Side-chain replacements in a minibinder against an EVE domain protein

The binder covers a largely hydrophobic surface of β-strands and adjoining loops, edged by polar side chains, on an EVE domain protein from Marine Group I. It is a helical minibinder of 94 residues. All structures and binding effects described here are computed, and none has been measured.

Target sequence: MAAKTKNHYILVGDRKTWNISLREHVWGFSEKTKGFWTNCQIGDLVAFYVTSPMKKIIGFGIIDQKFENDDLLWTDEKLQKSAIWKYRINLKILHVQNNWRKGISPPKEIILNQGRKKFLLLCFIL

Starting binder sequence: MEEKIEKFLKELRKFIYKEKSKLKNLSPENLKKLAKKVSKKVKEVLGEEQEAPTVLLLAMGFAEAKSFEEGVKLFKKYYKLYLREVGVEKLEEN

Co-folded model of the target and the binder:
Amino acid sequence: MAAKTKNHYILVGDRKTWNISLREHVWGFSEKTKGFWTNCQIGDLVAFYVTSPMKKIIGFGIIDQKFENDDLLWTDEKLQKSAIWKYRINLKILHVQNNWRKGISPPKEIILNQGRKKFLLLCFIL
Amino acid sequence: MEEKIEKFLKELRKFIYKEKSKLKNLSPENLKKLAKKVSKKVKEVLGEEQEAPTVLLLAMGFAEAKSFEEGVKLFKKYYKLYLREVGVEKLEEN
């Protein structure tokens, strides 16, 4: 088996975005964030971060497919009638908190650098 | 594969409780020290790329838990779900 270094990502979105993504088991990247989509691999761990006011990591899963799709899915895409996040991944959801308030509050700098660095920064969540 | 994951998790639980017994109390500071020791142990056994998943899943378990024992139980549950999906090569070789 040819192995690449596994990466881990924090996927950042608001409540509306996560409601849709968890229902559909999919996440999307824009042209601006395509680099993360290009670099991610099947089997990579992803954490689900909900932005303000929640500011919590509410669950985690595994990337189990990568694909492109310009069908409108998220609320902002439908409002703008434009595929904003066409570089997509399927999420194999392993766990989501029943009460999102019981999630983890990560340091702000980790959120600002999502998917760009080795997950050493997650060691500071505790 | 399943047996190797269970064996690893059993040994990790033993390690967690051994390190817990060395702590004066379960203050947030001491729990953070414990998490670092557990992640270092996982790094030694499974490789560096598993350090961050370990920290995340420890944090997830203990955030949900009402006790240390429940926190360890939830951590093992979540880590088992994770390990099943990623097929860690070092476990498969043994």

At the start, binder helix 3 lays Pro53 against target His8 and Leu45, Leu56 against Ile57, Leu57 against Phe60, and Met60 against Gly59, Gln97 and Ile104. Binder Glu64 hydrogen bonds to target His95 and Gln97. From binder helix 4, Tyr78, Tyr82 and Glu85 cover a neighbouring strip that includes target Ile62, Lys92 and His95. Each mutant is made from the current lead, the best design up to that point, and compared with it.

1. With E64W, predicted affinity decreases. Binder Glu64 hydrogen bonds to target His95 and Gln97. The tryptophan gives up both bonds, spreads over a wider area including target Phe60 and Ile104, and bonds to the backbone of Lys102, with the binder in a different orientation. The added contact apparently does not repay the loss of the original polar arrangement.

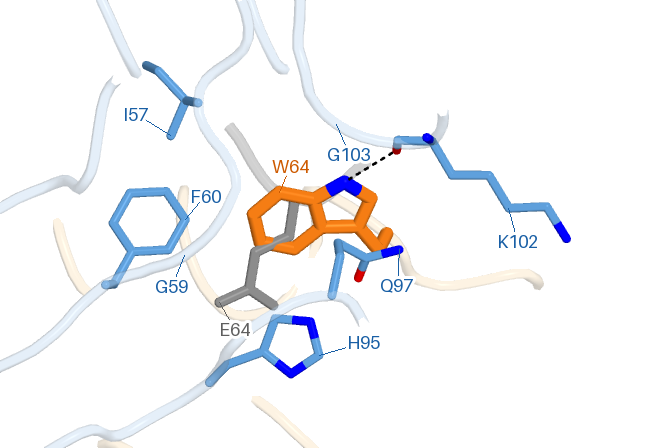
E64W near target Phe60, His95, Gln97 and Lys102, with the old binder laid onto the new pose, the old side chain gray, the new one orange and target residues blue. In every panel, a dashed line is a polar contact in that particular model; the description keeps to bonds found in a majority of the models.

2. N25S/K41Y/Y78F improves the modelled interface and becomes the current lead. Binder positions 25, in a loop, and 41, in helix 2, make no lasting contact with the target before or after. Phe78 loses the tyrosine's hydrogen bond to target His95 but keeps its ring against Phe60 and His95, while binder Ala59 gains contact with target Ile125. The hydroxyl seems dispensable, although the gain cannot be assigned to any one replacement.

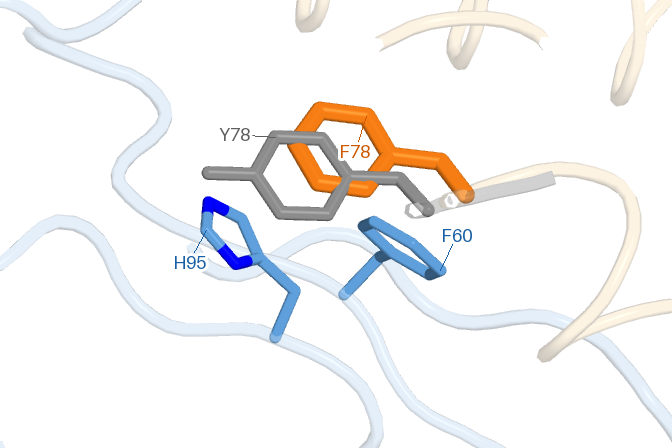
Y78F beside target Phe60 and His95.

3. A35V/L56A/E64D is expected to be a much weaker binder. Binder Leu56 rests on target Leu45, Ala47 and Ile57, whereas Ala56 meets His8 and Phe119 in a shifted complex. The shorter Asp64 bonds to target Ser105 in place of His95, and Val35 in helix 2 loses the alanine's contact with target Leu122. Reduced hydrophobic bulk and reduced polar reach may both contribute.

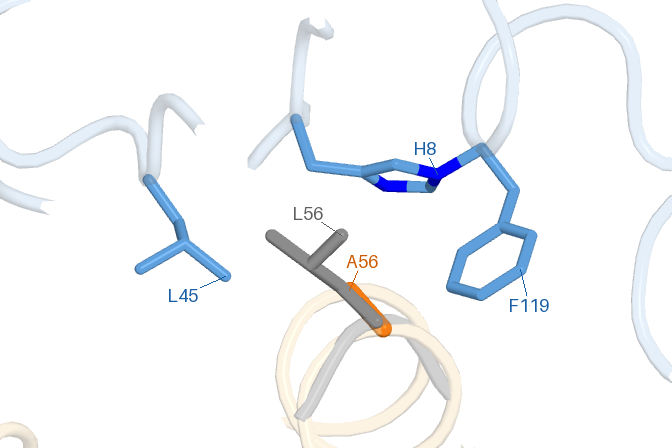
L56A with target His8, Leu45 and Phe119, the old binder laid onto the new pose.

4. For L56M/V86K, the modelled interface deteriorates sharply. Of the leucine's partners on the target, Met56 retains only Ala47. Binder Val86 in helix 4 grazes target Gly43 and Ile62, and the lysine is similarly marginal near Asn7, Gly43 and Asp44. A flexible methionine may fit the strand surface less well than branched leucine, but the new charge could also carry a cost.

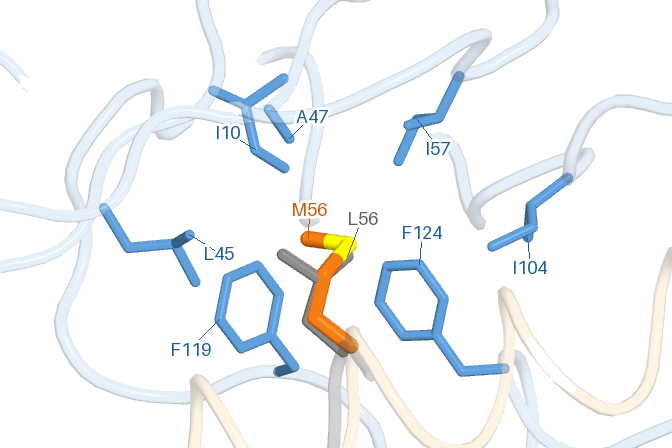
L56M among target residues including Leu45, Ala47 and Ile57.

5. A63S leaves predicted affinity essentially unchanged and is not retained. This helix 3 position only brushes target Lys102 and Ile104, and serine adds a slight approach to Gln97. The binder shifts, trading some contacts elsewhere, but the hydroxyl gains no hydrogen bond to the target, which is consistent with a rim position that accepts either small residue.

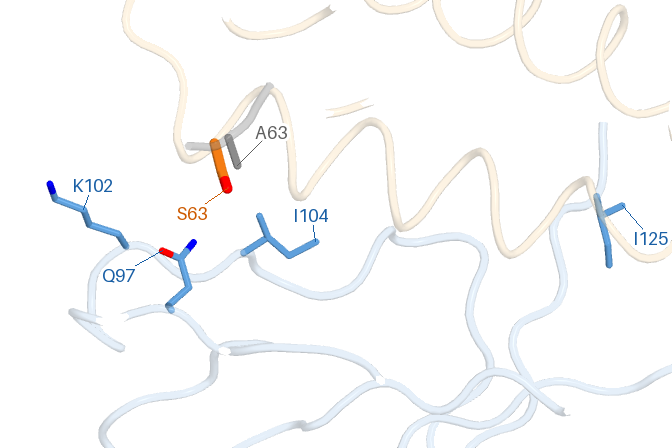
A63S near target Gln97, Lys102, Ile104 and Ile125.

6. With L56F/F62Y, predicted affinity decreases greatly. The binder moves, and Phe56 keeps none of the leucine's contacts with target Leu45, Ala47 and Ile57. Binder position 62 in helix 3, previously unengaged, now lies against target His95 and Gln97 and hydrogen bonds to the backbone of Ile58 and Gly59. The ring at 56 may be too bulky, or Tyr62 may draw the helix into a poorer placement.

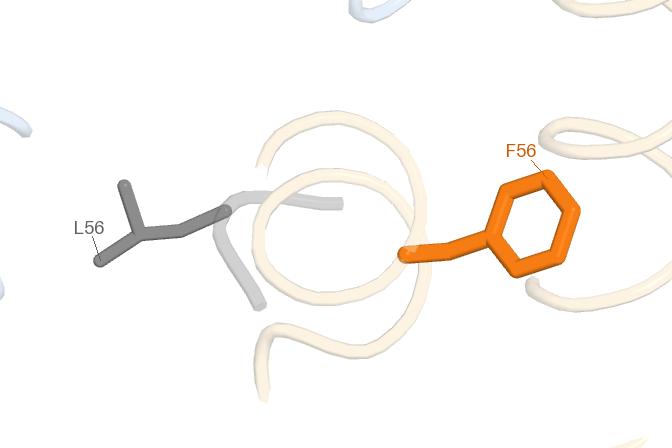
L56F with the old binder laid onto the new pose and no target residue close enough to draw.

7. E64I/F78L makes the modelled interface deteriorate severely. The binder can no longer be placed reliably, so its new contacts are unknown. Isoleucine cannot reproduce the hydrogen bond from Glu64 to target His95, and leucine lacks the ring that Phe78 sets against target Phe60 and His95. Either loss could be responsible.

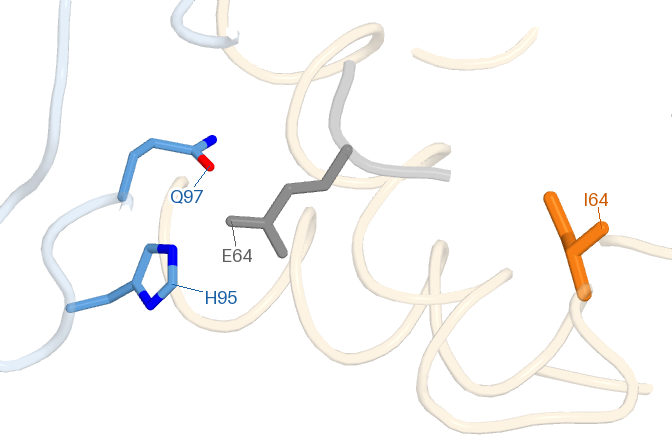
E64I beside target His95 and Gln97, with the mutant laid onto the earlier design's pose.

8. The E49I/E64Y mutant is expected to be a far weaker binder, and its position on the target is uncertain. In the current lead, loop residue Glu49 bonds to target His8 through the backbone, an interaction that isoleucine could in principle keep. Exchanging Glu64 for a large ring beside target His95 and Gln97 is thus the more plausible cause, though the two replacements are not separated.

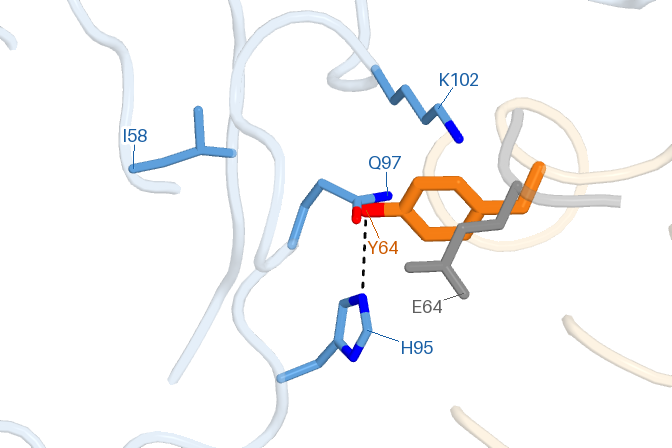
E64Y with target Ile58, His95, Gln97 and Lys102.

9. For K32N/L56E/E85Q, predicted affinity decreases steeply, and no dependable arrangement of the complex emerges. In the current lead, binder Lys32 touches target Cys123, Leu56 covers target Leu45, Ala47 and Ile57, and Glu85 forms a salt bridge with target Lys92. Burying a carboxylate at 56 is probably costly, and neutral Gln85 cannot preserve the ion pair.

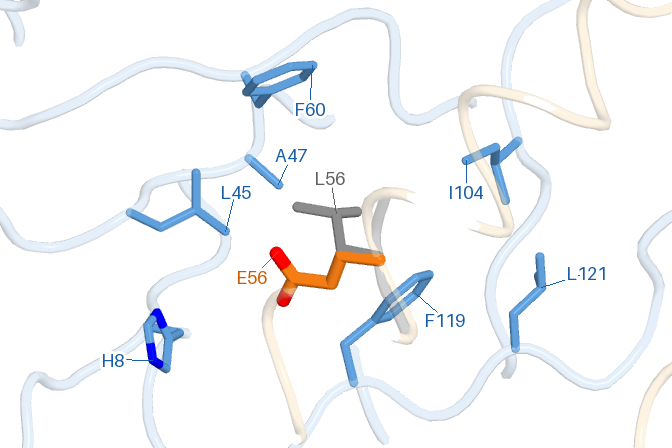
L56E among target residues including Leu45, Ala47, Phe60 and Ile104.

10. With K32L/A35L, the modelled interface deteriorates. Binder Lys32 and Ala35 in helix 2 touch target Cys123 and Leu122, respectively, but neither leucine holds a persistent contact. Binder Ala59 also parts from target Ile125. Extra hydrophobicity seems of little use here without a matching shape.

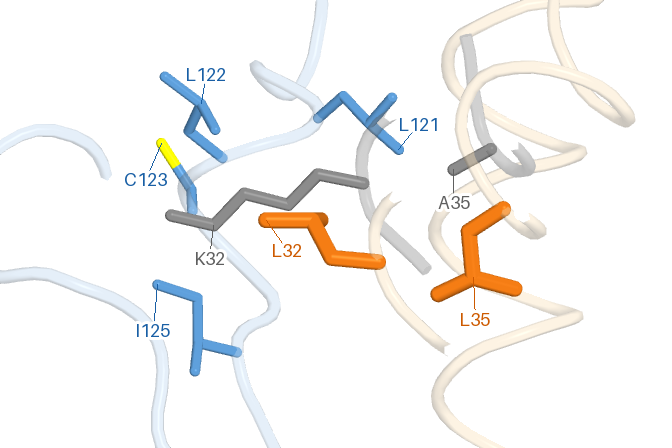
K32L/A35L near target Leu121, Leu122, Cys123 and Ile125.

11. F78I is expected to give a much weaker binder. Binder Phe78 lies against target Phe60 and His95, whereas the isoleucine mutant cannot be positioned with confidence. This single replacement shows that hydrophobic character alone does not satisfy the model at 78. A flat aromatic side chain probably suits the two target rings better than a β-branched one, which also fits the result for the mutant carrying Leu78.

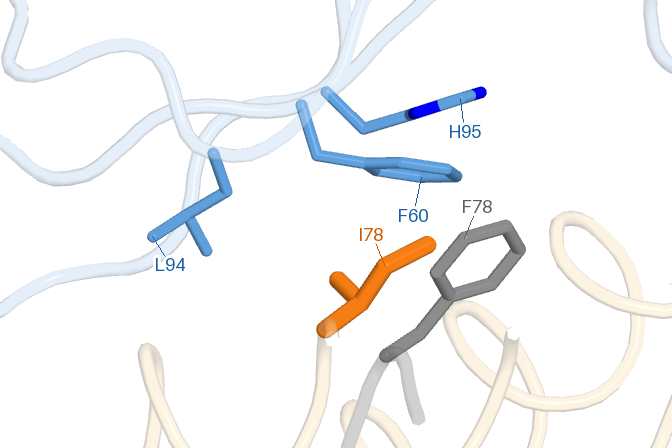
F78I beside target Phe60, Leu94 and His95.

12. With E89K, predicted affinity increases, and the mutant becomes the current lead. Neither side chain at this helix 5 position engages the target consistently. The binder shifts so that its Val55 meets target Pro107 and Ile110, while its Ala52 and Ala59 leave target His8 and Ile125. The charge reversal may act at a distance or through the binder's own structure, but direct contacts at 89 do not explain the gain.

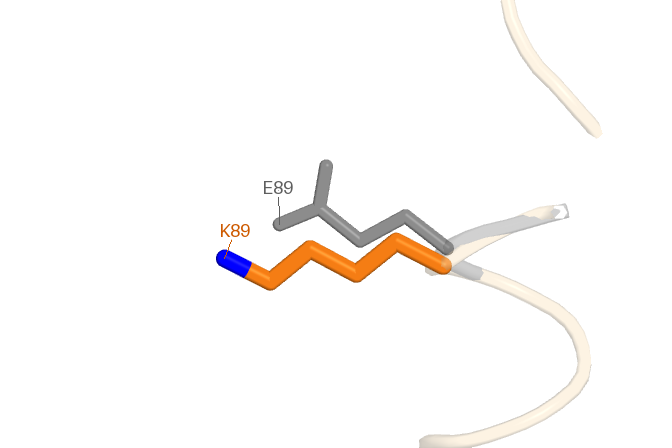
E89K with the old binder laid onto the new pose and no target residue near enough to show.

13. In M60I/L81M, the modelled interface deteriorates markedly. Binder Met60 reaches target Gln97 and Ile104, whereas Ile60 contacts target Phe60 instead. In helix 4, Met81 settles more fully against target Leu94 than leucine does, but binder Val55 loses target Pro107. The shorter, β-branched residue at 60 may lack the necessary reach, although its effect is not isolated.

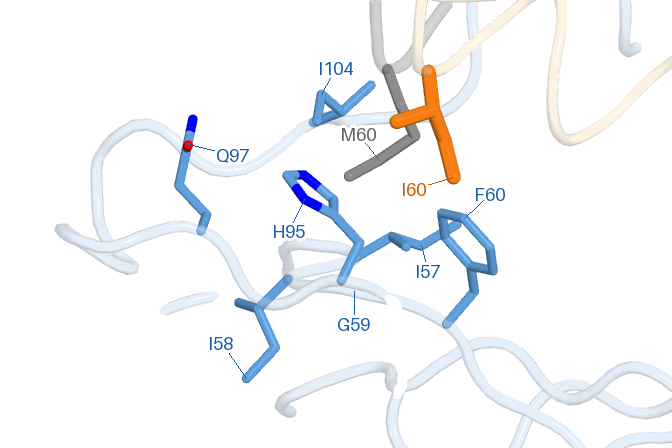
M60I among target residues including Phe60, Gln97 and Ile104.

14. K20Y has no appreciable effect on predicted affinity, and the current lead stands. Neither lysine nor tyrosine at this helix 1 position makes sustained contact with the target, in keeping with the neutral result.

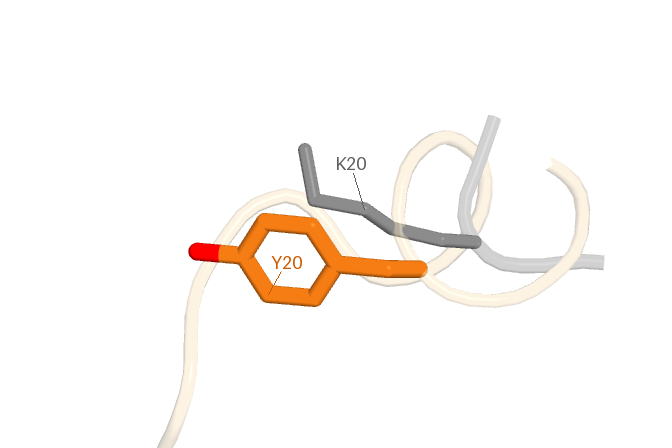
K20Y, with no target residue close enough to draw.

15. For E48G/M60V, predicted affinity decreases substantially. Val60 retains target Ile104 and adds Phe60 but loses Gln97. As the binder shifts, its Val55 leaves target Pro107 and Ile110, and its Glu64 loses a hydrogen bond to target Gln97. As with isoleucine, a β-branched residue at 60 may seat the helix poorly. Binder position 48 stays unengaged, though glycine could loosen its loop.

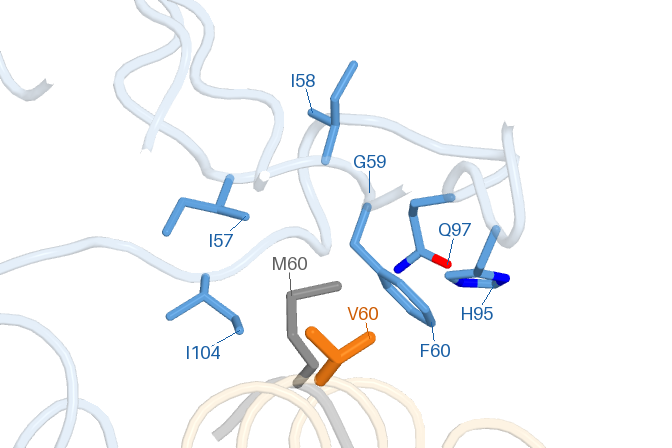
M60V among target residues including Phe60, Gln97 and Ile104.

16. E51A/L57K is expected to be a far weaker binder. Binder Leu57 rests on target Phe60, whereas Lys57 only skims target Phe124 in a different binding arrangement. Binder position 51 in helix 3 has no regular partner on the target in either form. The likelier cause is a charged side chain facing an aromatic patch that was covered by a nonpolar one.

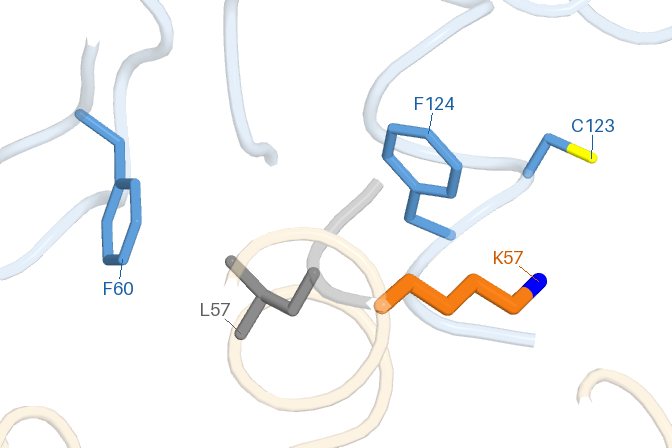
L57K with target Phe60, Cys123 and Phe124.

17. With E48M/L57F, the modelled interface improves, and this mutant becomes the current lead. Phe57 keeps target Phe60 and extends to Leu45, while Met48 remains out of regular contact. Binder Leu56 gains target Phe60 and Val86 gains Gly43, although the Glu49 backbone bond to target His8 and the Glu85 contact with target Leu94 disappear. Fuller coverage of the hydrophobic strands plausibly explains the gain, but a contribution from Met48 is not excluded.

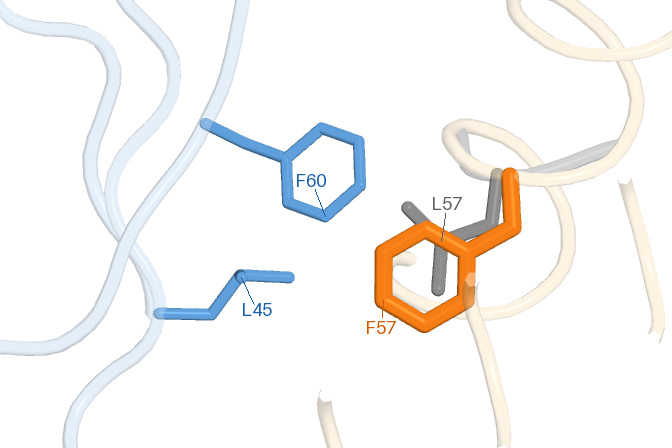
L57F beside target Leu45 and Phe60.

18. P53H causes a large decrease in predicted affinity. Binder Pro53, early in helix 3, fits against target His8 and Leu45, whereas histidine makes only glancing contact with Leu45. The binder shifts, and its Val55 loses target Pro107, Glu109 and Ile110. The compact, rigid proline probably both fills this site and helps orient the helix.

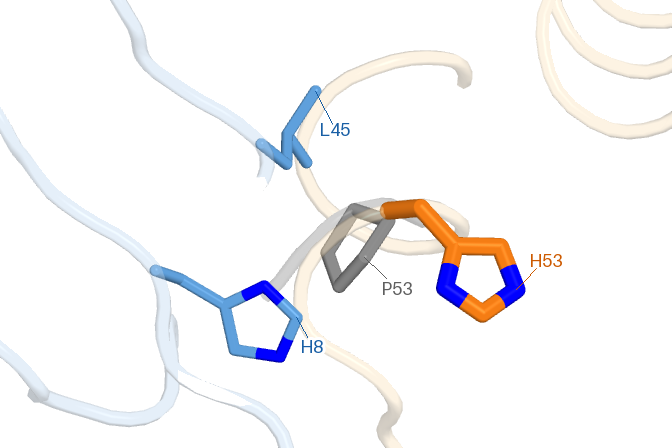
P53H beside target His8 and Leu45.

The best design overall is mutant 17, which carries N25S/K41Y/E48M/L57F/Y78F/E89K. It is expected to be a much stronger binder than the starting design, and its interface is modelled with confidence.

Final binder sequence: MEEKIEKFLKELRKFIYKEKSKLKSLSPENLKKLAKKVSKYVKEVLGMEQEAPTVLFLAMGFAEAKSFEEGVKLFKKFYKLYLREVGVKKLEEN

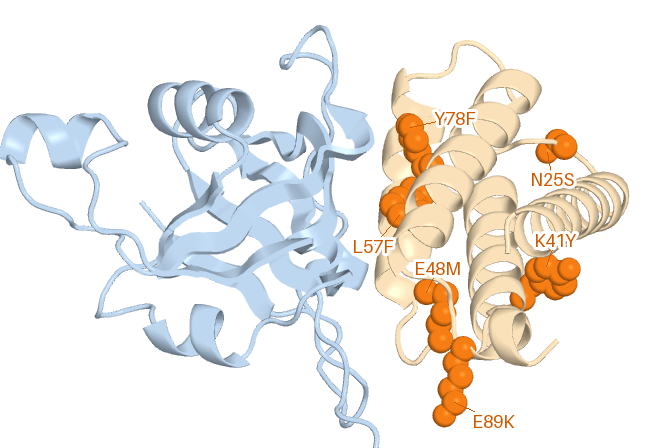
The final complex, with the target pale blue, the binder pale orange and side chains that differ from the start as orange spheres.

The predictions favor closely fitted nonpolar side chains over the target's strands. On binder helix 3, these are a compact Pro53 against target His8 and Leu45, Leu56 against Ile57 and Phe60, a large hydrophobic residue such as Phe57 across Leu45 and Phe60, and an unbranched Met60 reaching Ile104. Binder Val55 extends the interface to target Pro107, Glu109 and Ile110. On helix 4, they favor an aromatic ring at 78 against target Phe60 and His95, accompanied by binder Leu81, Tyr82, Glu85 and Val86, whose individual contributions are untested. At the polar edge, binder Glu64 is preferred as the hydrogen-bonding partner of target His95.

Single replacements argue against histidine at binder position 53, tryptophan at 64 and isoleucine at 78, and for lysine over glutamate at 89, outside the contact surface. With less certainty, the combined replacements argue against charge at 56 or 57, a change of size or shape at 56, β-branching at 60, and leucines at both 32 and 35.